The starting design was a 113-residue nanobody against a DUF1636 domain-containing protein from Alphaproteobacteria (the sequence may be a single domain of it). All structures and outcomes here were computed, and none was measured.

Target: MTTQLTICLTCQKNTGTELYNIMTELGTPDGVKIEGFDCLWSCSSACSVQIKSPGKCGYHLGGFTATEDHAAALIDFAGEYHLSATGEVSFDLWPEAIKGHFMARIPPLK

Starting nanobody: DVQLVESGGGLVQPGGSLRLSCAASESISSTFIRAWYRQGPGEQRELVAVIYPNDNTKYADSVKGRFTISRDNAKNMVYLLMSNLRPEDTAVYYCNRPSRSPWGQGTQVTVSS

Structure prediction before any mutation:
């Protein structure tokens, strides 16, 4: 089963595309796939990211910049998500750079 | 809760070598990002080396060509091999995952001329 880490590519003057490129260069754990997706702009939530997997609750996160610090934190968080049977990641396992970036839970697909 | 424990520090002469070890208190995936940091006297903590899930590595300019980060998946260990050590490498060395608190106690490396 694959965890999908989706980055909004057009956020904040292509910052999402830059973040995507950094994450791709760094690499991901086995079972985590990075994917880009165009989204309709919301002027307040640059750069947004979704983490989801079939049968699990997902995460919608926002406010990231194209830095190695944010990219590394997102990849690390996605790895924890992948290992979670329910998709829930205990807060004490959250990288500091992820804290405060939570926007919503995504209900699982049936 | 997973704790990361650093070891392998010590006193060494300039030009010498040490290998630092980072052990997890319980099993965690060794394919996660792991990093070594250091903090010298009166200095801020700085990133020294990082190893990513695809085995890509990055190093601070001050240590390139001298330090090597590696991992042993079977032992759930991450290492920092330090060679050609210099007095400016004197610091407490810490192992952590990116963007995480709290820090371990670290391991002291002293390079005495």
């Amino acid at each position: 089963m694959t965890t999908q880490l989706t980055i909004c590519l057009t956020c904040q003057k292509n910052t999402g595309t830059e973040l995507y490129n950094i994450m791709t260069e760094l690499g991901t754990p086995d079972g985590v796939k990075i994917e880009g997706f165009d989204c309709l702009w919301s002027c307040s939530s640059a750069c947004s990211v979704q983490i989801k997997s079939p049968g699990k609750c997902g995460y919608h996160l926002g406010g990231f910049t194209a830095t190695e610090d944010h990219a590394a934190a997102l990849i690390d968080f996605a790895g924890e998500y992948h290992l979670s049977a329910t998709g829930e990641v205990s807060f004490d396992l959250w990288p500091e750079a992820i804290k405060g970036h939570f926007m919503a839970r995504i209900p699982p697909l049936k | 809760d997973v704790q990361l424990v650093e070891s392998g520090g010590g006193l060494v002469q300039p030009g010498g070598s040490l290998r630092l070890s980072c052990a997890a208190s319980e099993s965690i995936s060794s394919t996660f990002i792991r990093a070594w940091y250091r903090q010298g006297p009166g200095e801020q903590r700085e990133l020294v080396a990082v190893i990513y899930p695809n085995d890509n590595t990055k190093y601070a300019d001050s240590v390139k060509g001298r330090f090597t980060i590696s991992r042993d998946n079977a032992k759930n260990m991450v290492y920092l091999l330090m060679s050609n050590l210099r007095p400016e490498d004197t610091a407490v060395y810490y192992c952590n995952r990116p963007s995480r608190s709290p820090w371990g106690q670290g391991t002291q490396v002293t390079v005495s001329s």

Numbering runs sequentially along each chain, without an antibody scheme. CDR1 lay against the target's helical surface from Ala72 to Leu83, and CDR2 covered target Leu26 to Pro29 and reached Glu68. CDR3 paired arginines with target Asp76 and Glu80 and ran alongside Leu93 to Ala97. In the framework, binder Asp1 sat near the like charge of target Asp92. Each step mutated the working design, the best found so far, and was compared with it.

## Step 1: Ser99→Trp

Binder Ser99, in CDR3, rested on target Pro95 and hydrogen-bonded to the backbone of Glu96 and Ala97. With tryptophan there, the design ranked worse. The model could not place it confidently, perhaps because a large ring disrupted such a close approach to the backbone.

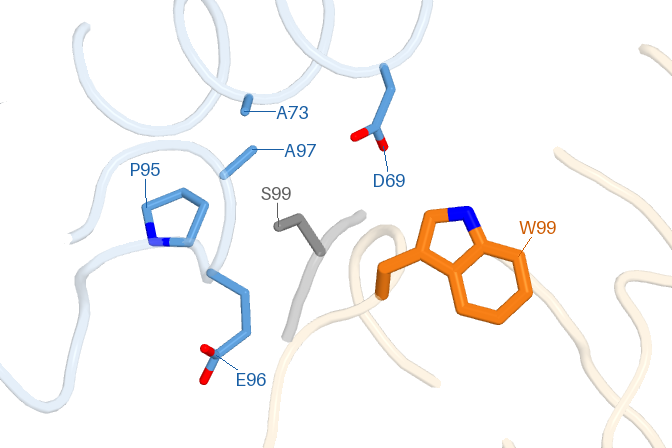
Ser99→Trp near target Pro95, Glu96 and Ala97, with the old side chain gray, the new one orange and target residues blue. The close-ups each come from a single predicted structure, whose polar contacts are dashed; the text follows the consensus of the predictions, so the two can differ.

## Step 2: Tyr52→Ile/Pro98→Phe

Binder Tyr52, in CDR2, lay against target Leu26, while Pro98, in CDR3, touched Ala72. The pair was predicted to be damaging and gave no reliable pose. Losing a flat ring at one site or proline's rigidity at the other could each have been responsible.

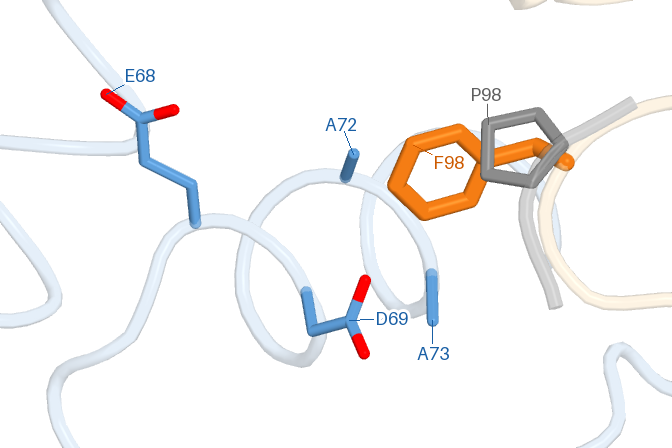
Pro98→Phe beside target Glu68, Asp69, Ala72 and Ala73.

## Step 3: Ser29→Gln/Arg100→Lys

Binder Ser29, in CDR1, had no consistent partner. Arg100, in CDR3, formed a salt bridge with target Asp76, hydrogen-bonded to the Leu93 backbone and touched Pro95. This variant was less likely to bind, by the model, and its placement was uncertain. Lysine keeps the charge but bridges several partners less readily, though the glutamine may also have mattered.

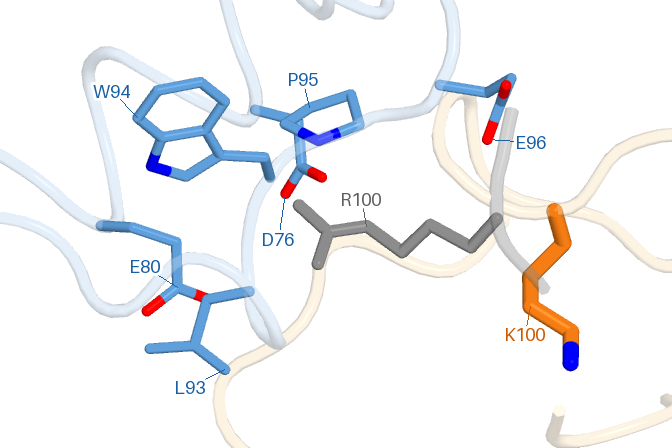
Arg100→Lys with target Asp76, Glu80, Leu93 and Pro95.

## Step 4: Tyr52→Phe/Pro53→Met

Binder Tyr52 touched target Leu26, and neighbouring Pro53 sat on the loop from Gly27 to Pro29. Together the mutations were expected to hurt. No dependable pose emerged, and a flexible methionine may have held CDR2's shape less well than proline, but the two effects were not separated.

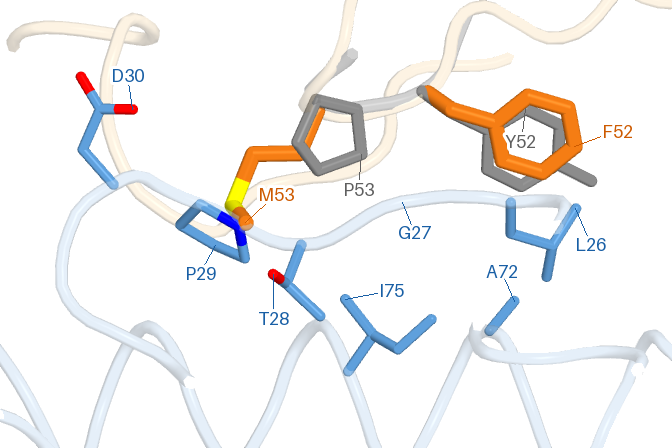
Tyr52→Phe/Pro53→Met laid onto the earlier design's pose, near target Leu26 to Pro29.

## Step 5: Ser29→Asp/Phe32→Trp

In CDR1, binder Ser29 made no lasting contact, whereas Phe32 nestled among target Pro29, Gly79, Glu80 and Leu83. The result ranked worse and could not be positioned with confidence. Tryptophan may have fitted poorly, or aspartate may have been repelled by the acidic surface.

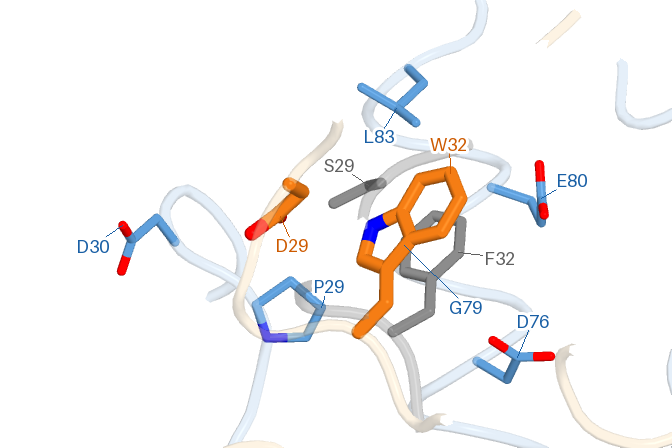
Ser29→Asp/Phe32→Trp near target Pro29, Asp30, Gly79, Glu80 and Leu83.

## Step 6: Tyr52→Phe

This mutation removed only the hydroxyl from the binder ring lying on target Leu26. It was predicted to be damaging, and the pose became uncertain. The hydroxyl had no identified partner on the target, so the contacts did not explain the loss.

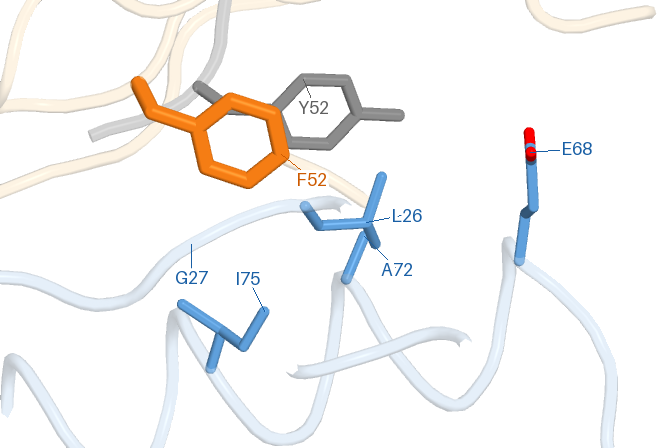
Tyr52→Phe with target Leu26, Ala72 and Ile75.

## Step 7: Phe32→Tyr/Ser99→Asp

Binder Phe32 occupied the patch around target Gly79 and Leu83, and Ser99 bonded to the backbone of Glu96 and Ala97. By the model, the variant was less likely to bind. With no trustworthy pose, either a hydroxyl in a largely nonpolar patch or a negative charge near target Glu96 remained a plausible cause.

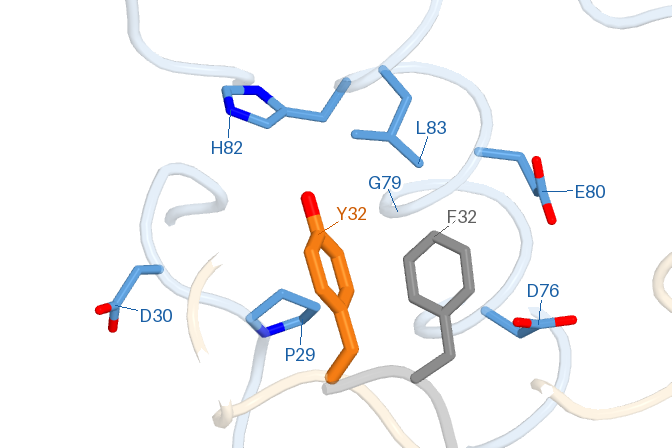
Phe32→Tyr among target Pro29, Gly79, Glu80 and Leu83.

## Step 8: Ser99→Asn

Asparagine, also polar but somewhat larger, replaced the binder serine beside target Pro95 to Ala97. The design ranked worse, with no settled placement. As with tryptophan, the starting pose may have lacked room for anything bigger than serine.

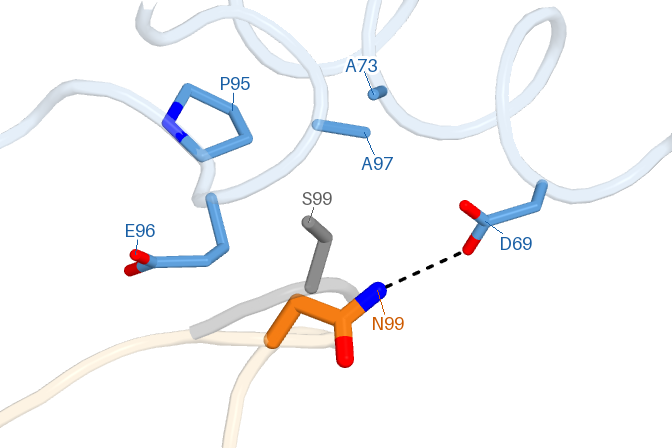
Ser99→Asn beside target Pro95, Glu96 and Ala97.

## Step 9: Tyr52→His

The binder tyrosine on target Leu26 became a smaller, more polar ring. The mutation was expected to hurt, and the model found no convincing arrangement. Since phenylalanine had also fared badly, a ring alone seemed insufficient, and tyrosine's full length may have mattered.

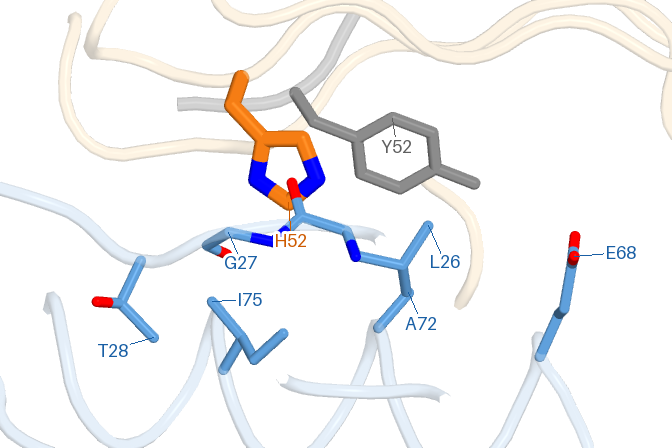
Tyr52→His with target Leu26, Gly27, Ala72 and Ile75.

## Step 10: Lys58→Arg

Binder Lys58, in CDR2, lay against target Glu68 and formed a salt bridge with it. Arginine was predicted to be damaging despite keeping the charge. The complex could not be modelled confidently, leaving the reason unclear.

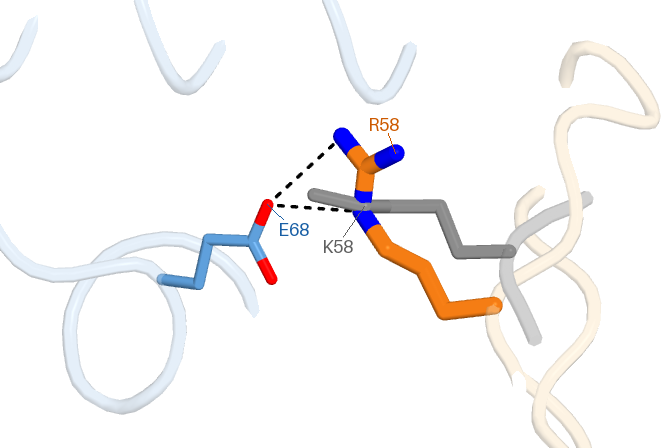
Lys58→Arg next to target Glu68.

## Step 11: Arg97→Tyr/Arg100→Lys

Binder Arg97, in CDR3, formed salt bridges with target Asp76 and Glu80, while Arg100 engaged Asp76, Leu93 and Pro95. This variant ranked far worse and had no reliable pose. Removing one positive charge and reshaping another probably left the helix's acidic side chains poorly matched.

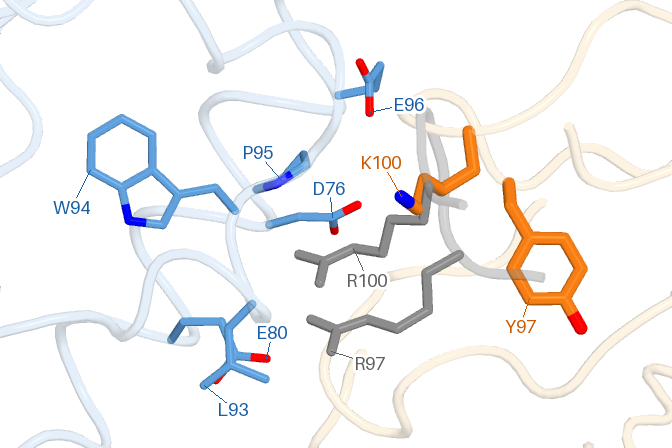
Arg97→Tyr/Arg100→Lys near target Asp76, Glu80, Leu93 and Pro95.

## Step 12: Ile33→Arg/Lys58→Arg

Binder Ile33, in CDR1, touched target Ala72 and Ile75, and Lys58 paired with Glu68. The combination ranked better and became the working design.

The pose shifted. Arg33 still touched target Ala72 and formed a salt bridge with Asp76, which binder Arg97 gave up. Arg58 paired with target Glu25 as well as Glu68 and leaned on Leu26. Binder Thr31 gained contact with target Gly79 and Leu83, and Tyr52 with Ile75, while Phe32 left target Pro29 and Pro53 left Gly27.

Because Lys58→Arg alone had ranked worse, Arg33 appeared to make the difference, probably by combining a nonpolar stem with a charged tip. Whether it needed Arg58 was not tested.

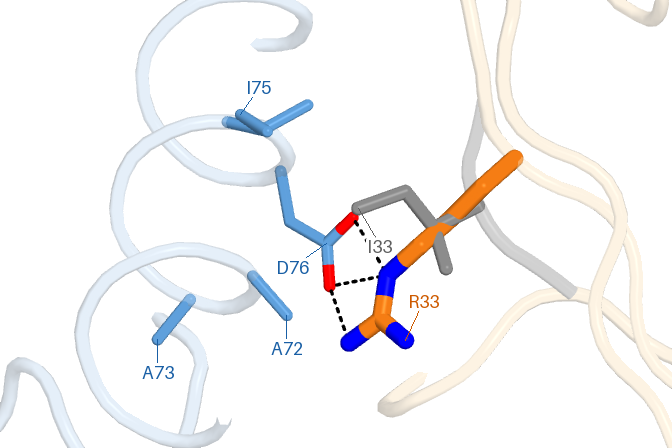
Ile33→Arg with target Ala72, Ile75 and Asp76.

## Step 13: Ser30→His/Thr31→Ile

In CDR1, binder Ser30 had no regular contact, and Thr31 touched target Pro29, Gly79 and Leu83. The pair was predicted to be advantageous and was carried forward.

His30 lay against target Asp30, and their backbones hydrogen-bonded. Ile31 kept threonine's partners and added Asp30. The salt bridges from binder Arg58 to target Glu25 and from Arg97 to Glu80 dropped out. Isoleucine plausibly suited the nonpolar patch while histidine extended the interface, but neither was tested alone.

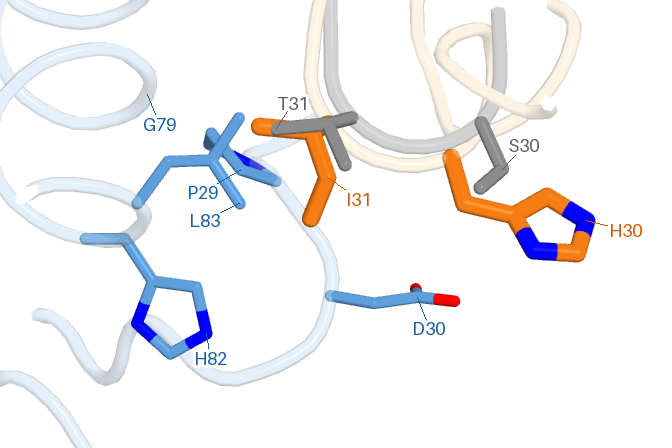
Ser30→His/Thr31→Ile with target Pro29, Asp30, Gly79 and Leu83.

## Step 14: Asn56→Thr

Binder Asn56, in CDR2, hydrogen-bonded to the backbone of target Glu25. Threonine made the design more likely to bind, by the model, and was kept.

Thr56 bonded to the backbone of both Glu25 and Leu26 and also rested against Leu26. Binder Arg33 lost its packing against target Asp76 but kept the salt bridge. Threonine's hydroxyl and methyl probably suited a helix end offering backbone groups beside a leucine.

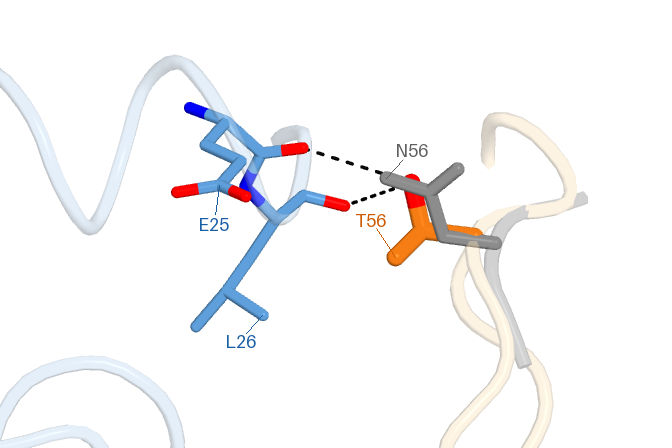
Asn56→Thr beside target Glu25 and Leu26.

## Step 15: Phe32→Met/Arg100→Lys

Binder Phe32 sat on target Gly79, Glu80 and Leu83, and Arg100 now paired with Glu80 and touched Leu93. These mutations were expected to hurt and were not kept.

Met32 retained the ring's partners and added target Asp76, but Lys100 lost the salt bridge and only grazed Leu93. Binder Arg97 regained target Glu80, Ile31 traded Asp30 for His82, Pro98 reached Asp76, and Thr56 lost its bond to Glu25. The weakened contact at binder position 100 was a plausible cause, although methionine could have contributed.

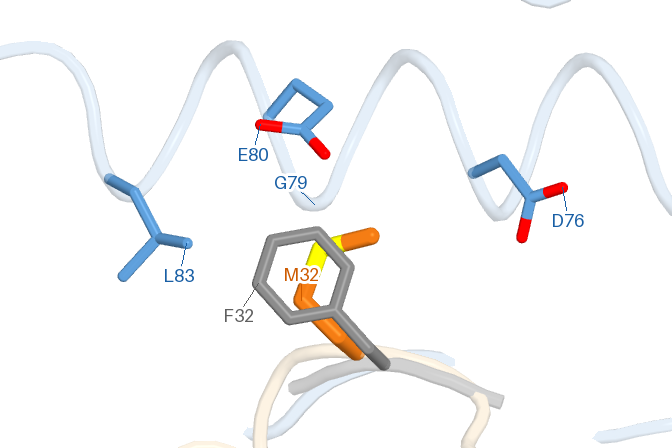
Phe32→Met with target Asp76, Gly79, Glu80 and Leu83.

## Step 16: Ser99→Gly

By this point binder Ser99 only touched target Pro95. Glycine was predicted to be tolerated, ranking about the same, and the working design kept serine.

Gly99 made no consistent contact, while binder Tyr52 gained target Ala72 and Arg97 paired with Glu80. With its original hydrogen bonds already gone, serine apparently contributed little in this pose.

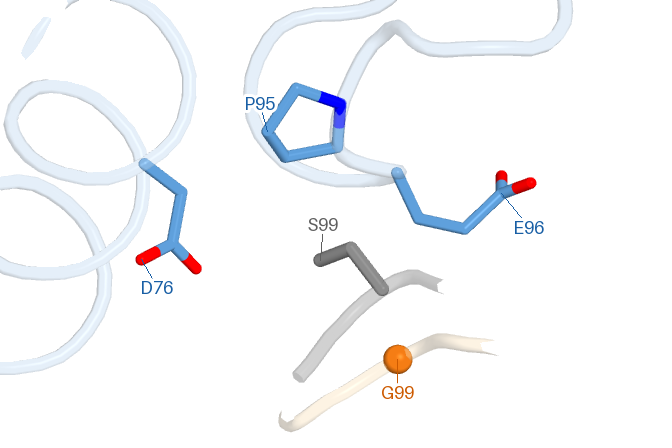
Ser99→Gly near target Asp76, Pro95 and Glu96.

## The resulting design

The best design came from step 14 and carried Ser30→His/Thr31→Ile/Ile33→Arg/Asn56→Thr/Lys58→Arg. It ranked far better than the start, with a moderately confident predicted interface in which binder Arg58 again reached target Glu25.

Final nanobody: DVQLVESGGGLVQPGGSLRLSCAASESISHIFRRAWYRQGPGEQRELVAVIYPNDTTRYADSVKGRFTISRDNAKNMVYLLMSNLRPEDTAVYYCNRPSRSPWGQGTQVTVSS

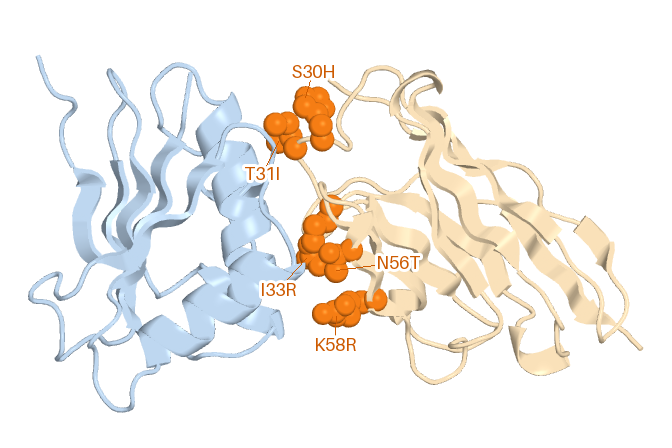
The whole final complex, with the target pale blue, the binder pale orange and the side chains that differ from the start as orange spheres.

## What this target wants

The predictions favored positive side chains facing the target's acidic residues: binder Arg33 at Asp76, Arg100 at Glu80, and Arg58 between Glu25 and Glu68, the last only in company with Arg33. They also favored nonpolar cover over target Gly79 and Leu83 from binder Ile31 and Phe32, with His30 alongside target Asp30. In CDR2, they favored Tyr52 across target Leu26 and Ile75, and a small hydroxyl-bearing side chain at position 56. Binder Pro53 on target Thr28 and Pro29, and Asn54 bonded to the Leu26 backbone, completed that edge.

In the starting pose, the predictions disfavored replacing binder Tyr52 or enlarging Ser99. Every variant that replaced binder Phe32, put lysine at 100 or added an aspartate also ranked worse, but those mutations always came in pairs, so the case for avoiding each is less certain.